The binder covers a patch of strands and adjoining loops on YceD, the large ribosomal RNA subunit accumulation protein of Tepidiphilus. On this surface, charged side chains, mostly acidic, lie among valines, glycines and alanines. The binder is an antibody Fv, and the structures and binding changes described here are computational predictions rather than observations.

Target (possibly one domain of the protein): MSQNVIVSDPLAFARDAASLSGEFGSAELPRLAASSLELGAVRWHVSGLRLEDGRAALEVSAQGVAVLRCERCLEPMDWVFAVARRLSLYRADELIPDEELEDESCDAIHFAGTIDVASLVEDEILLELPVFARHEVCEPPGPWEAGEKPSPFAVLAQLKRS

Starting design: VH: QVHLVQSGAEVKKPGASVKVSCKASGYIDDNYRYHWVRQAPGQRLEWMGWISLRKGITRYSQKFQDRVTITRDTSASTAYMELSSLRSEDTAVYYCALMPRYPWEFELTIWGQGTMVTVSS VL: DIVMTQSPDSLAVSLGERATINCKSSQNLYRSNVKENFLAWYQQKPGQPPKLLFYWASTRVSGVPDRFSGSGSGTDFTLTISSLQAEDVAVYYCHQYYSSPYTFGGGTKVEIK

Backbone model:
Amino acid sequence: MSQNVIVSDPLAFARDAASLSGEFGSAELPRLAASSLELGAVRWHVSGLRLEDGRAALEVSAQGVAVLRCERCLEPMDWVFAVARRLSLYRADELIPDEELEDESCDAIHFAGTIDVASLVEDEILLELPVFARHEVCEPPGPWEAGEKPSPFAVLAQLKRS
Amino acid sequence: QVHLVQSGAEVKKPGASVKVSCKASGYIDDNYRYHWVRQAPGQRLEWMGWISLRKGITRYSQKFQDRVTITRDTSASTAYMELSSLRSEDTAVYYCALMPRYPWEFELTIWGQGTMVTVSS
Amino acid sequence: DIVMTQSPDSLAVSLGERATINCKSSQNLYRSNVKENFLAWYQQKPGQPPKLLFYWASTRVSGVPDRFSGSGSGTDFTLTISSLQAEDVAVYYCHQYYSSPYTFGGGTKVEIK
């Protein structure tokens, strides 16, 4: 069963400098879970603030470890992630100024009433997901080293020859 | 506090296998892994692999992957390391350790007492 | 494999004097997304399992005396004992947990002069 963590009034949340924190697992983070062999509990934190210009914003952070399949050797690899992002808040009917879109220190997002914390956290983590996850040092699977055409089962047989 | 107890010392002949057990006394969060690390006399520690408690995912050092099998029995709170085709250079103390998957919790690591495995003709 | 090289191999230090142990990795252990160095220090006494002293290169484990300090970044790391005590006689290992296979240094044996 997934947790349902909602910021019901994001502008008030920011005004009041409120915060929420907790842990999400595979049930709350289905896209990240689907991209990993194993997903540990993800610790997250969301806090509200006001920017220097008075704009409401959220600070979002999350950290955890996902086990990914190495694209080179096909063995499990740890992906240690720690994301932190500042998000300026705009209602769905507000125009984000061009100056804000060009600001690389803070991302602007629209929201339609409430904010689903699990969806927000998952989106931020997935932006950091490695496109081609690989160990720093590893070898490809060894079937071509045996002098024969690669077997379609080489990936399934990850054990090295003794 | 969780405590790890390993099986007793073993003497083996070259070509045999050894299976070392590591039993945890108490509850272990499934965000932990059993790691196996060995130390030959007078030499450095050498990481062999881990098994996760959550899904039993294994990762082996390439040096050992053809000869080592790490398993666990969740109901018995016990991990096992089996090393086959033993050679004299496999003579070492074999340690198990419970390590959190999170590097920021590394200090919560718990070590077993070690198991001496002697391989001699 | 990431090679961990320690120096010196052994070190004799008078009681109350400073002991300095160096560790060099064959590659950078810093991950910018985590903003930490994936380096640990262990103390090991005869017949005992290793005891963790530091992780993140410089983060002291609870209960480790203040006379121990860890420092360094990237590829060069140092463990310092500011005032050696008799109970500090041990072998010290650096350890990288940056990527598998996780590797250890060759050790530095610290003795009383």

Numbering is sequential along each chain. Binder residues are always marked heavy or light, and unmarked residues belong to the target. Each step is made on, and compared with, the best design so far, called the template.

Step 1 combines heavy R101E and heavy P103R in CDR-H3. The arginine forms a salt bridge with E38 and lies against G40 and V65, while the proline rests on V80. The pair is predicted to be very harmful and is dropped. The variant cannot be placed reliably on the target, so its contacts are unknown. An acid facing E38 and a charge beside the nonpolar V80 are both plausible causes.

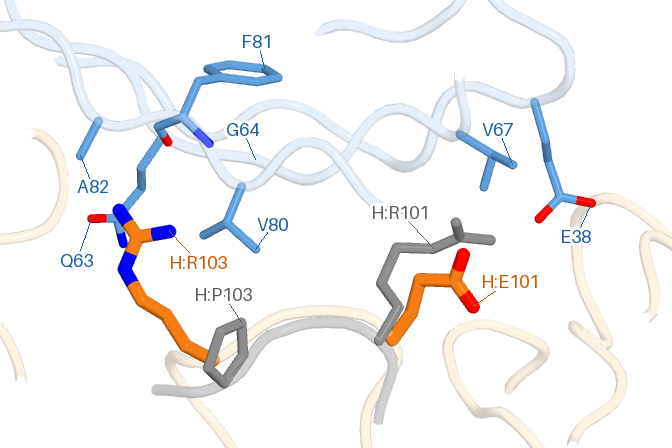
Heavy R101E and P103R, overlaid on the template's pose near E38, V67 and V80, with old side chains in gray, new ones in orange and target residues in blue. These views use one predicted model apiece and draw its polar contacts as dashes; the text goes by what most predictions agree on, which may be fewer bonds.

Step 2 is heavy E105D, which shortens a CDR-H3 acid that pairs with R43. The variant is a far better predicted binder and becomes the template. The salt bridge persists, and new packing appears between heavy I57 and L37, heavy Y102 and R43, and heavy W104 and V80, although heavy P103 leaves V80. The shorter side chain may draw the loop into a closer fit while keeping the charge pair.

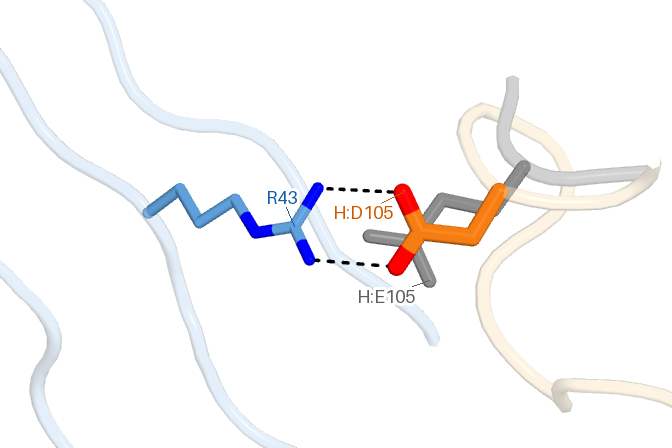
Heavy E105D beside R43.

Step 3 makes heavy Y102A and light F38Y. The CDR-H3 tyrosine lies across R43, Q63 and G64 and hydrogen-bonds to Q63, whereas the CDR-L1 phenylalanine only grazes V80. The variant scores far below the template, which is retained. The alanine makes no lasting contact, light Y38 still grazes V80, and heavy W104 trades V80 for R43. Lost contact at heavy 102 may be responsible, but the added light-chain hydroxyl cannot be excluded.

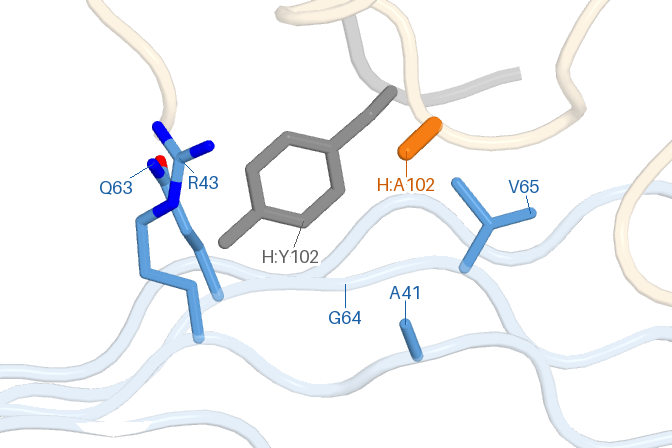
Heavy Y102A near R43, Q63 and G64.

Step 4 pairs heavy Y102H with heavy W104L. The tyrosine covers R43, Q63 and G64, and the tryptophan spans Q63, G64 and V80. The combination is predicted to be strongly deleterious and is discarded. No dependable pose emerges. Shrinking both rings may leave too little surface to seat CDR-H3 on these strands, though their separate effects are unknown.

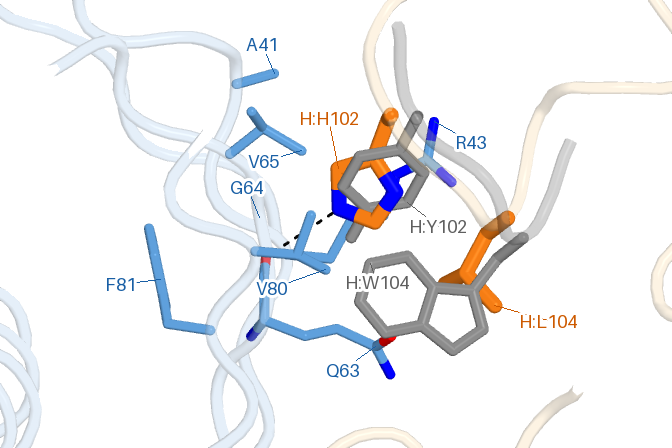
Heavy Y102H and W104L near R43, Q63, G64 and V80.

Step 5 is light V34A, at a CDR-L1 valine in marginal contact with V80 and A82. The variant is a much poorer predicted binder, and the valine stays. The alanine brushes only A82, while light F38 settles against V80. These small changes do not explain so large an effect; the branched side chain may help to shape its own loop.

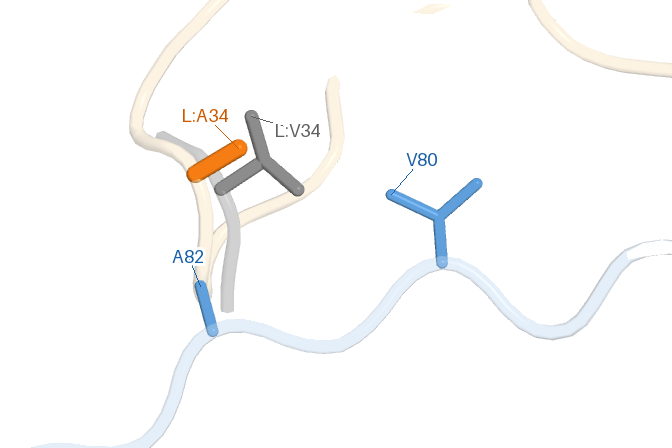
Light V34A near V80 and A82.

Step 6 introduces heavy K55E and heavy R101L, both near E38. The CDR-H2 lysine lies against E38, bonds to it through its own backbone and hydrogen-bonds to the backbone of L37. The arginine pairs with E38 and covers G40 and V65. Together the replacements are predicted to be helpful, and both enter the template. Heavy E55 keeps only the packing on E38, heavy L101 rests on V65, and heavy I57 loses E38. The salt bridge is evidently dispensable here, perhaps because leucine covers V65 without the cost of burying a charge. Neither replacement can be credited alone.

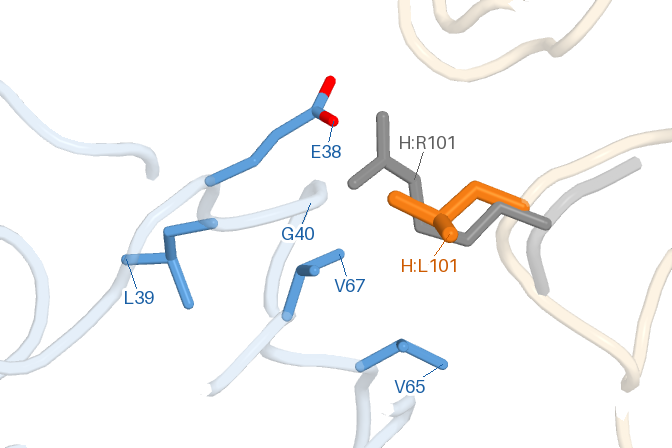
Heavy R101L near E38, G40 and V65.

Step 7 is heavy L108D, at a CDR-H3 position with no persistent target contact. It is predicted to be neutral and is not kept. The aspartate is equally remote, which probably explains the tolerance, although light V34 and light F38 gain packing on V80.

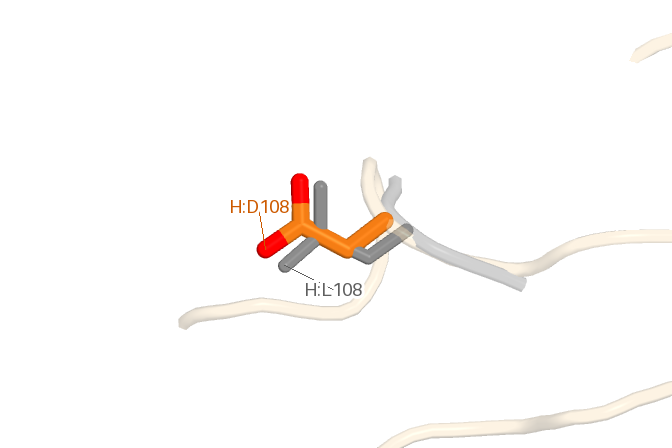
Heavy L108D, with no target residue near enough to be drawn.

Step 8, heavy D105H, replaces the acid that pairs with R43. The variant scores below the template and is set aside. Histidine only skims R43, heavy L101 moves from V65 to E38, and light N33 reaches A82. A largely uncharged ring cannot supply the salt bridge, which is the likely reason for the decline.

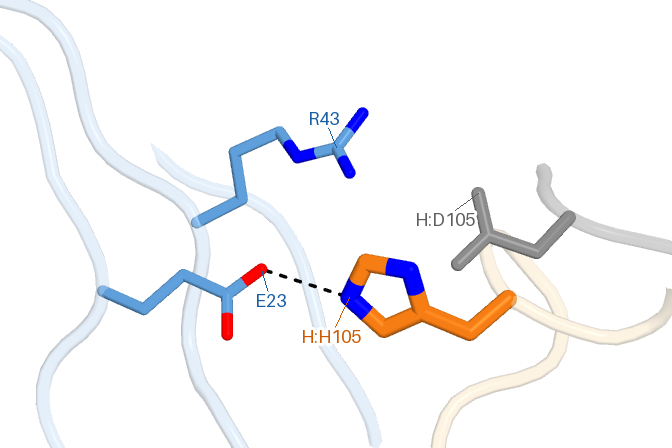
Heavy D105H near R43 and E23.

Step 9 is light Y98V, at a CDR-L3 tyrosine that lies against E136 and hydrogen-bonds to it. The replacement is predicted to be harmful, so the tyrosine remains. Valine holds no stable contact, and light Q27 also loses its hydrogen bond to E136. Heavy P103 and light F38 gain packing on V80, apparently without compensating. Valine probably lacks the reach, as well as the hydroxyl, to engage this target loop.

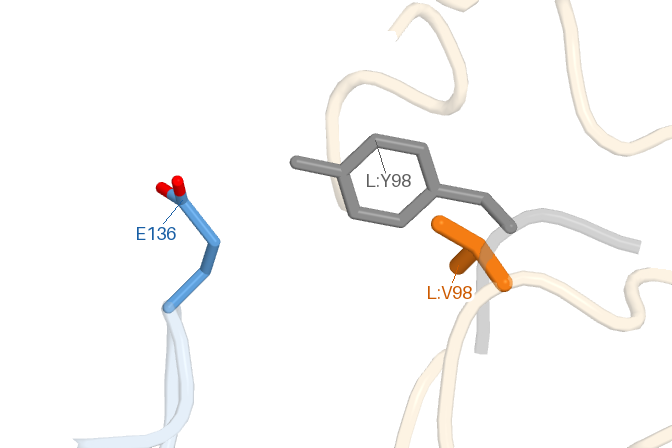
Light Y98V near E136.

Step 10 is heavy R54Q in CDR-H2, where the arginine rests on E38 and hydrogen-bonds to the backbone of L39. It is predicted to be harmless but brings no gain, and the template stands. Glutamine reproduces both interactions, and heavy I57 regains E38. A positive charge therefore seems unnecessary here, despite the neighbouring acid.

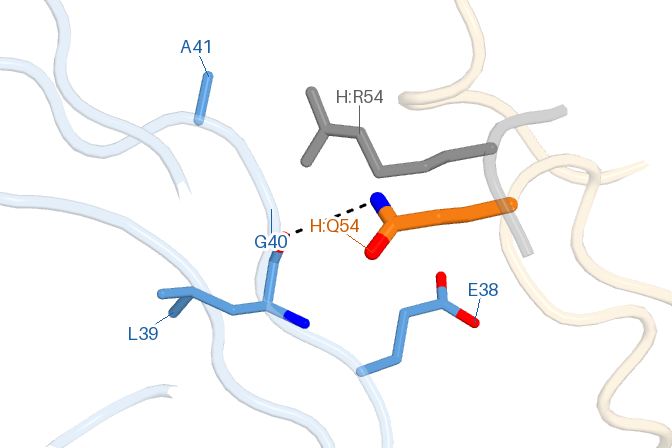
Heavy R54Q beside E38 and L39.

Step 11 combines heavy N31F and heavy Y102N. The CDR-H1 asparagine hydrogen-bonds to the backbone of A41, and the tyrosine packs along R43, Q63 and G64 with its hydrogen bond to Q63. The pair is predicted to be beneficial and is carried forward. Heavy F31 lies on G40 and A41, while heavy N102 makes only glancing contact with A41, R43, G64 and V65. Packing is gained between heavy R59 and E75, heavy L101 and E38, and heavy P103 and V80. The hydrogen bonds from heavy R54 to L39 and from light Q27 to E136 are lost. A flat ring may suit the exposed glycine-alanine loop, or a small polar residue at heavy 102 may let CDR-H3 settle differently. In either case the tyrosine is not essential, which cautions against blaming its loss alone for steps 3 and 4.

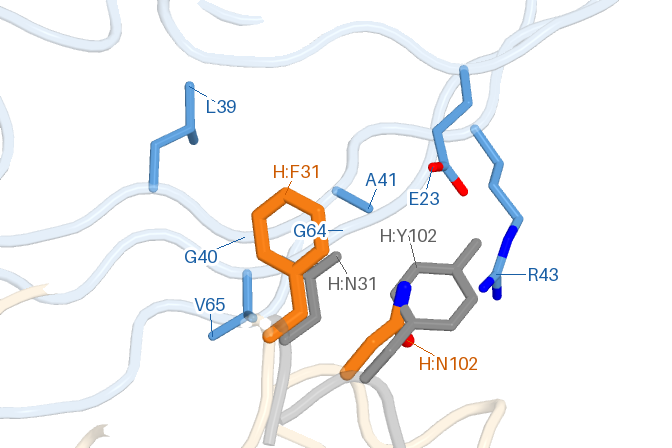
Heavy N31F and Y102N near G40, A41, R43, G64 and V65.

Step 12 makes heavy E55V and heavy P103L, whose original side chains rest on E38 and V80, respectively. The variant scores about level with the template and is not adopted. The valine keeps E38, and the leucine covers V65 as well as V80. Heavy L101 adds G40 and V67, and heavy N102 bonds to the backbone of Q63. However, heavy R59 loses E75 and H135, and light Y102 loses its hydrogen bond to D78, so gains and losses may cancel.

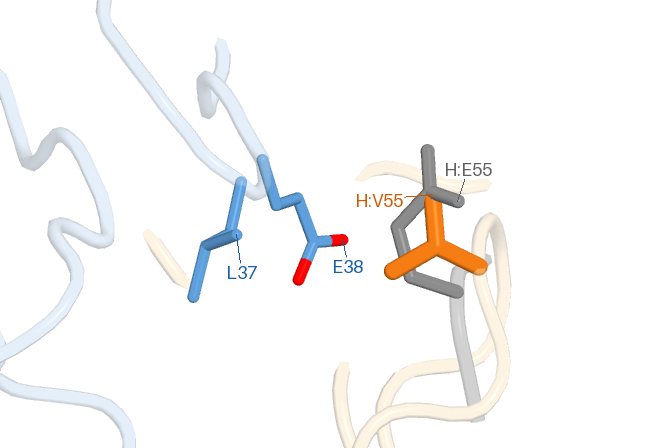
Heavy E55V near L37 and E38.

Step 13 introduces heavy L101Y and heavy D105Y, replacing the leucine on E38 and V65 and the aspartate paired with R43. The variant scores far below the template, and both replacements are rejected. The pose shifts, leaving heavy Y101 in only slight contact with E38, G40 and V65. Heavy Y105 lies against R43 and hydrogen-bonds to E23, while heavy R59 loses E75 and P76 and heavy P103 loses V80. Loss of the salt bridge probably contributes, as in step 8, and the bulky rings may also displace the loop.

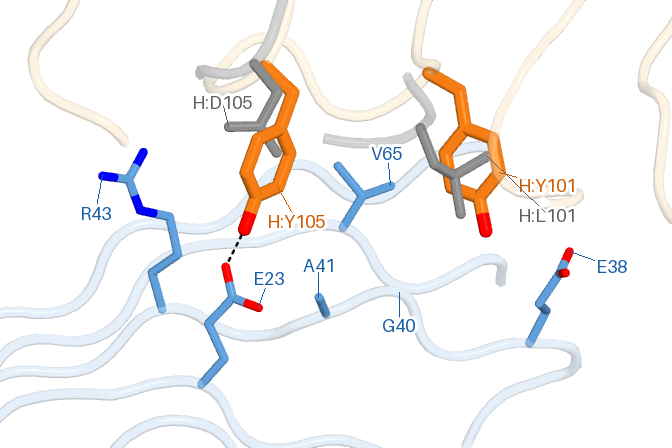
Heavy L101Y and D105Y near E23, E38, R43 and V65.

Step 14 pairs light R31N with light F38I in CDR-L1. The arginine forms a salt bridge with E136, and the phenylalanine sits against V80. The change is predicted to be neutral, leaving the template as it is. The asparagine just reaches V80, and the isoleucine has no consistent contact. Both original interactions seem expendable, the salt bridge perhaps because water competes for it.

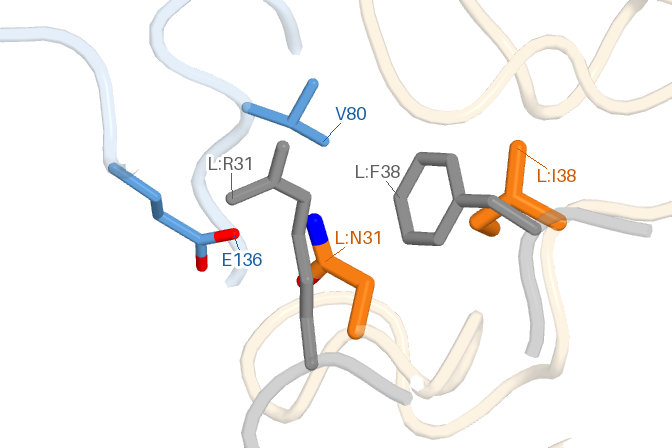
Light R31N and F38I near E136 and V80.

Step 15 makes heavy E55K and heavy I57V in CDR-H2. The glutamate lies against E38, and the isoleucine bridges L37 and P76. The variant is neither a better nor a poorer predicted binder and is not retained. Lysine still packs on E38, while valine keeps only P76. Charge at heavy 55 appears to matter little, which hints, without proving, that the gain in step 6 comes from heavy R101L.

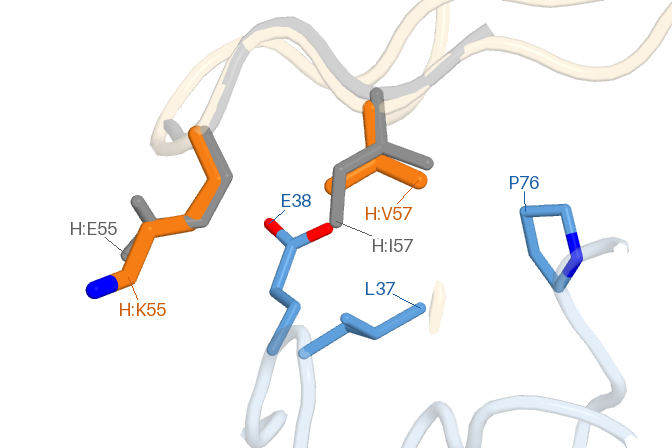
Heavy E55K and I57V near L37, E38 and P76.

Step 16 combines heavy F31N with light Q27I. The phenylalanine covers G40 and A41, and the CDR-L1 glutamine grazes V137. The pair is predicted to be harmless, with no benefit, and the template is unchanged. The asparagine touches G40 and A41 only faintly, the isoleucine makes no sustained contact, and heavy R54 recovers its bond to the L39 backbone. This points toward heavy Y102N as the source of the gain in step 11, although the accompanying light-chain replacement leaves that uncertain.

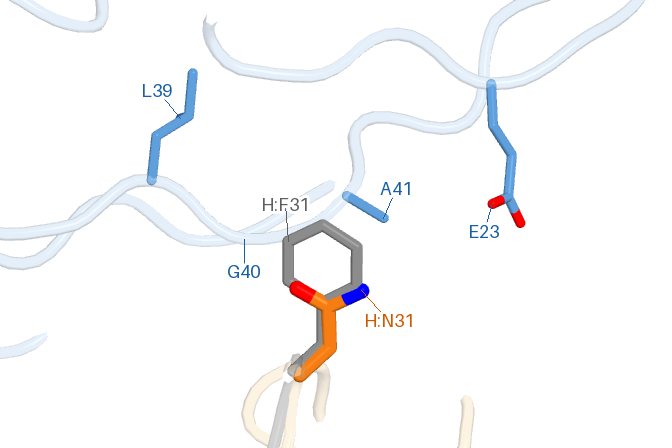
Heavy F31N near L39, G40 and A41.

The best design overall is the template from step 11, which carries heavy N31F, K55E, R101L, Y102N and E105D with the original light chain. It is a far better predicted binder than the starting design, and its interface is modelled with confidence.

Final design: VH: QVHLVQSGAEVKKPGASVKVSCKASGYIDDFYRYHWVRQAPGQRLEWMGWISLREGITRYSQKFQDRVTITRDTSASTAYMELSSLRSEDTAVYYCALMPLNPWDFELTIWGQGTMVTVSS VL: DIVMTQSPDSLAVSLGERATINCKSSQNLYRSNVKENFLAWYQQKPGQPPKLLFYWASTRVSGVPDRFSGSGSGTDFTLTISSLQAEDVAVYYCHQYYSSPYTFGGGTKVEIK

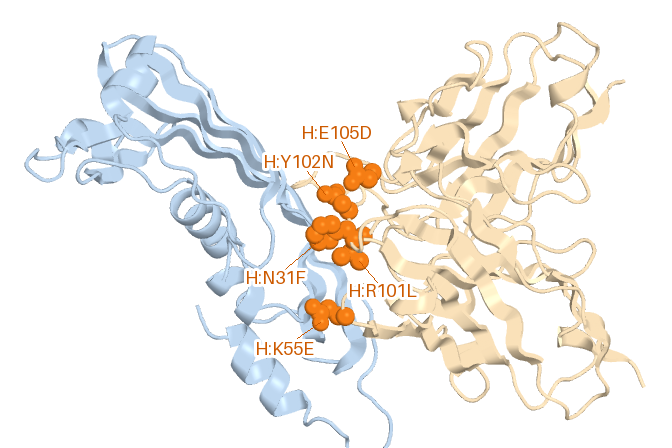
The final complex, with the target in pale blue, the binder in pale orange and the side chains that differ from the start as orange spheres.

The predictions most clearly favor a short acid at heavy 105 to pair with R43, tyrosine over valine at light 98 against E136, and valine over alanine at light 34 beside V80. With less certainty, because these positions change only in pairs, they favor leucine at heavy 101 over V65, a small polar residue at heavy 102, a nonpolar residue at heavy 103 on V80, and tryptophan at heavy 104 across Q63, G64, V80 and A82. The final interface also includes heavy R33 and light Y102 on D78, heavy S52 on E38, heavy R59 on E75, P76 and H135, and light N33 on the V80 backbone, none of which is tested by replacement.

Heavy 31, 54, 55, 57 and 108 and light 27 and 31 appear tolerant of the replacements tried, and the target's acids do not all need a basic partner. The predictions argue against exchanging the acid at heavy 105 for a ring, trimming light 34 or 98, placing an acid at heavy 101 together with a base at heavy 103, and shrinking heavy 102 and 104 at once.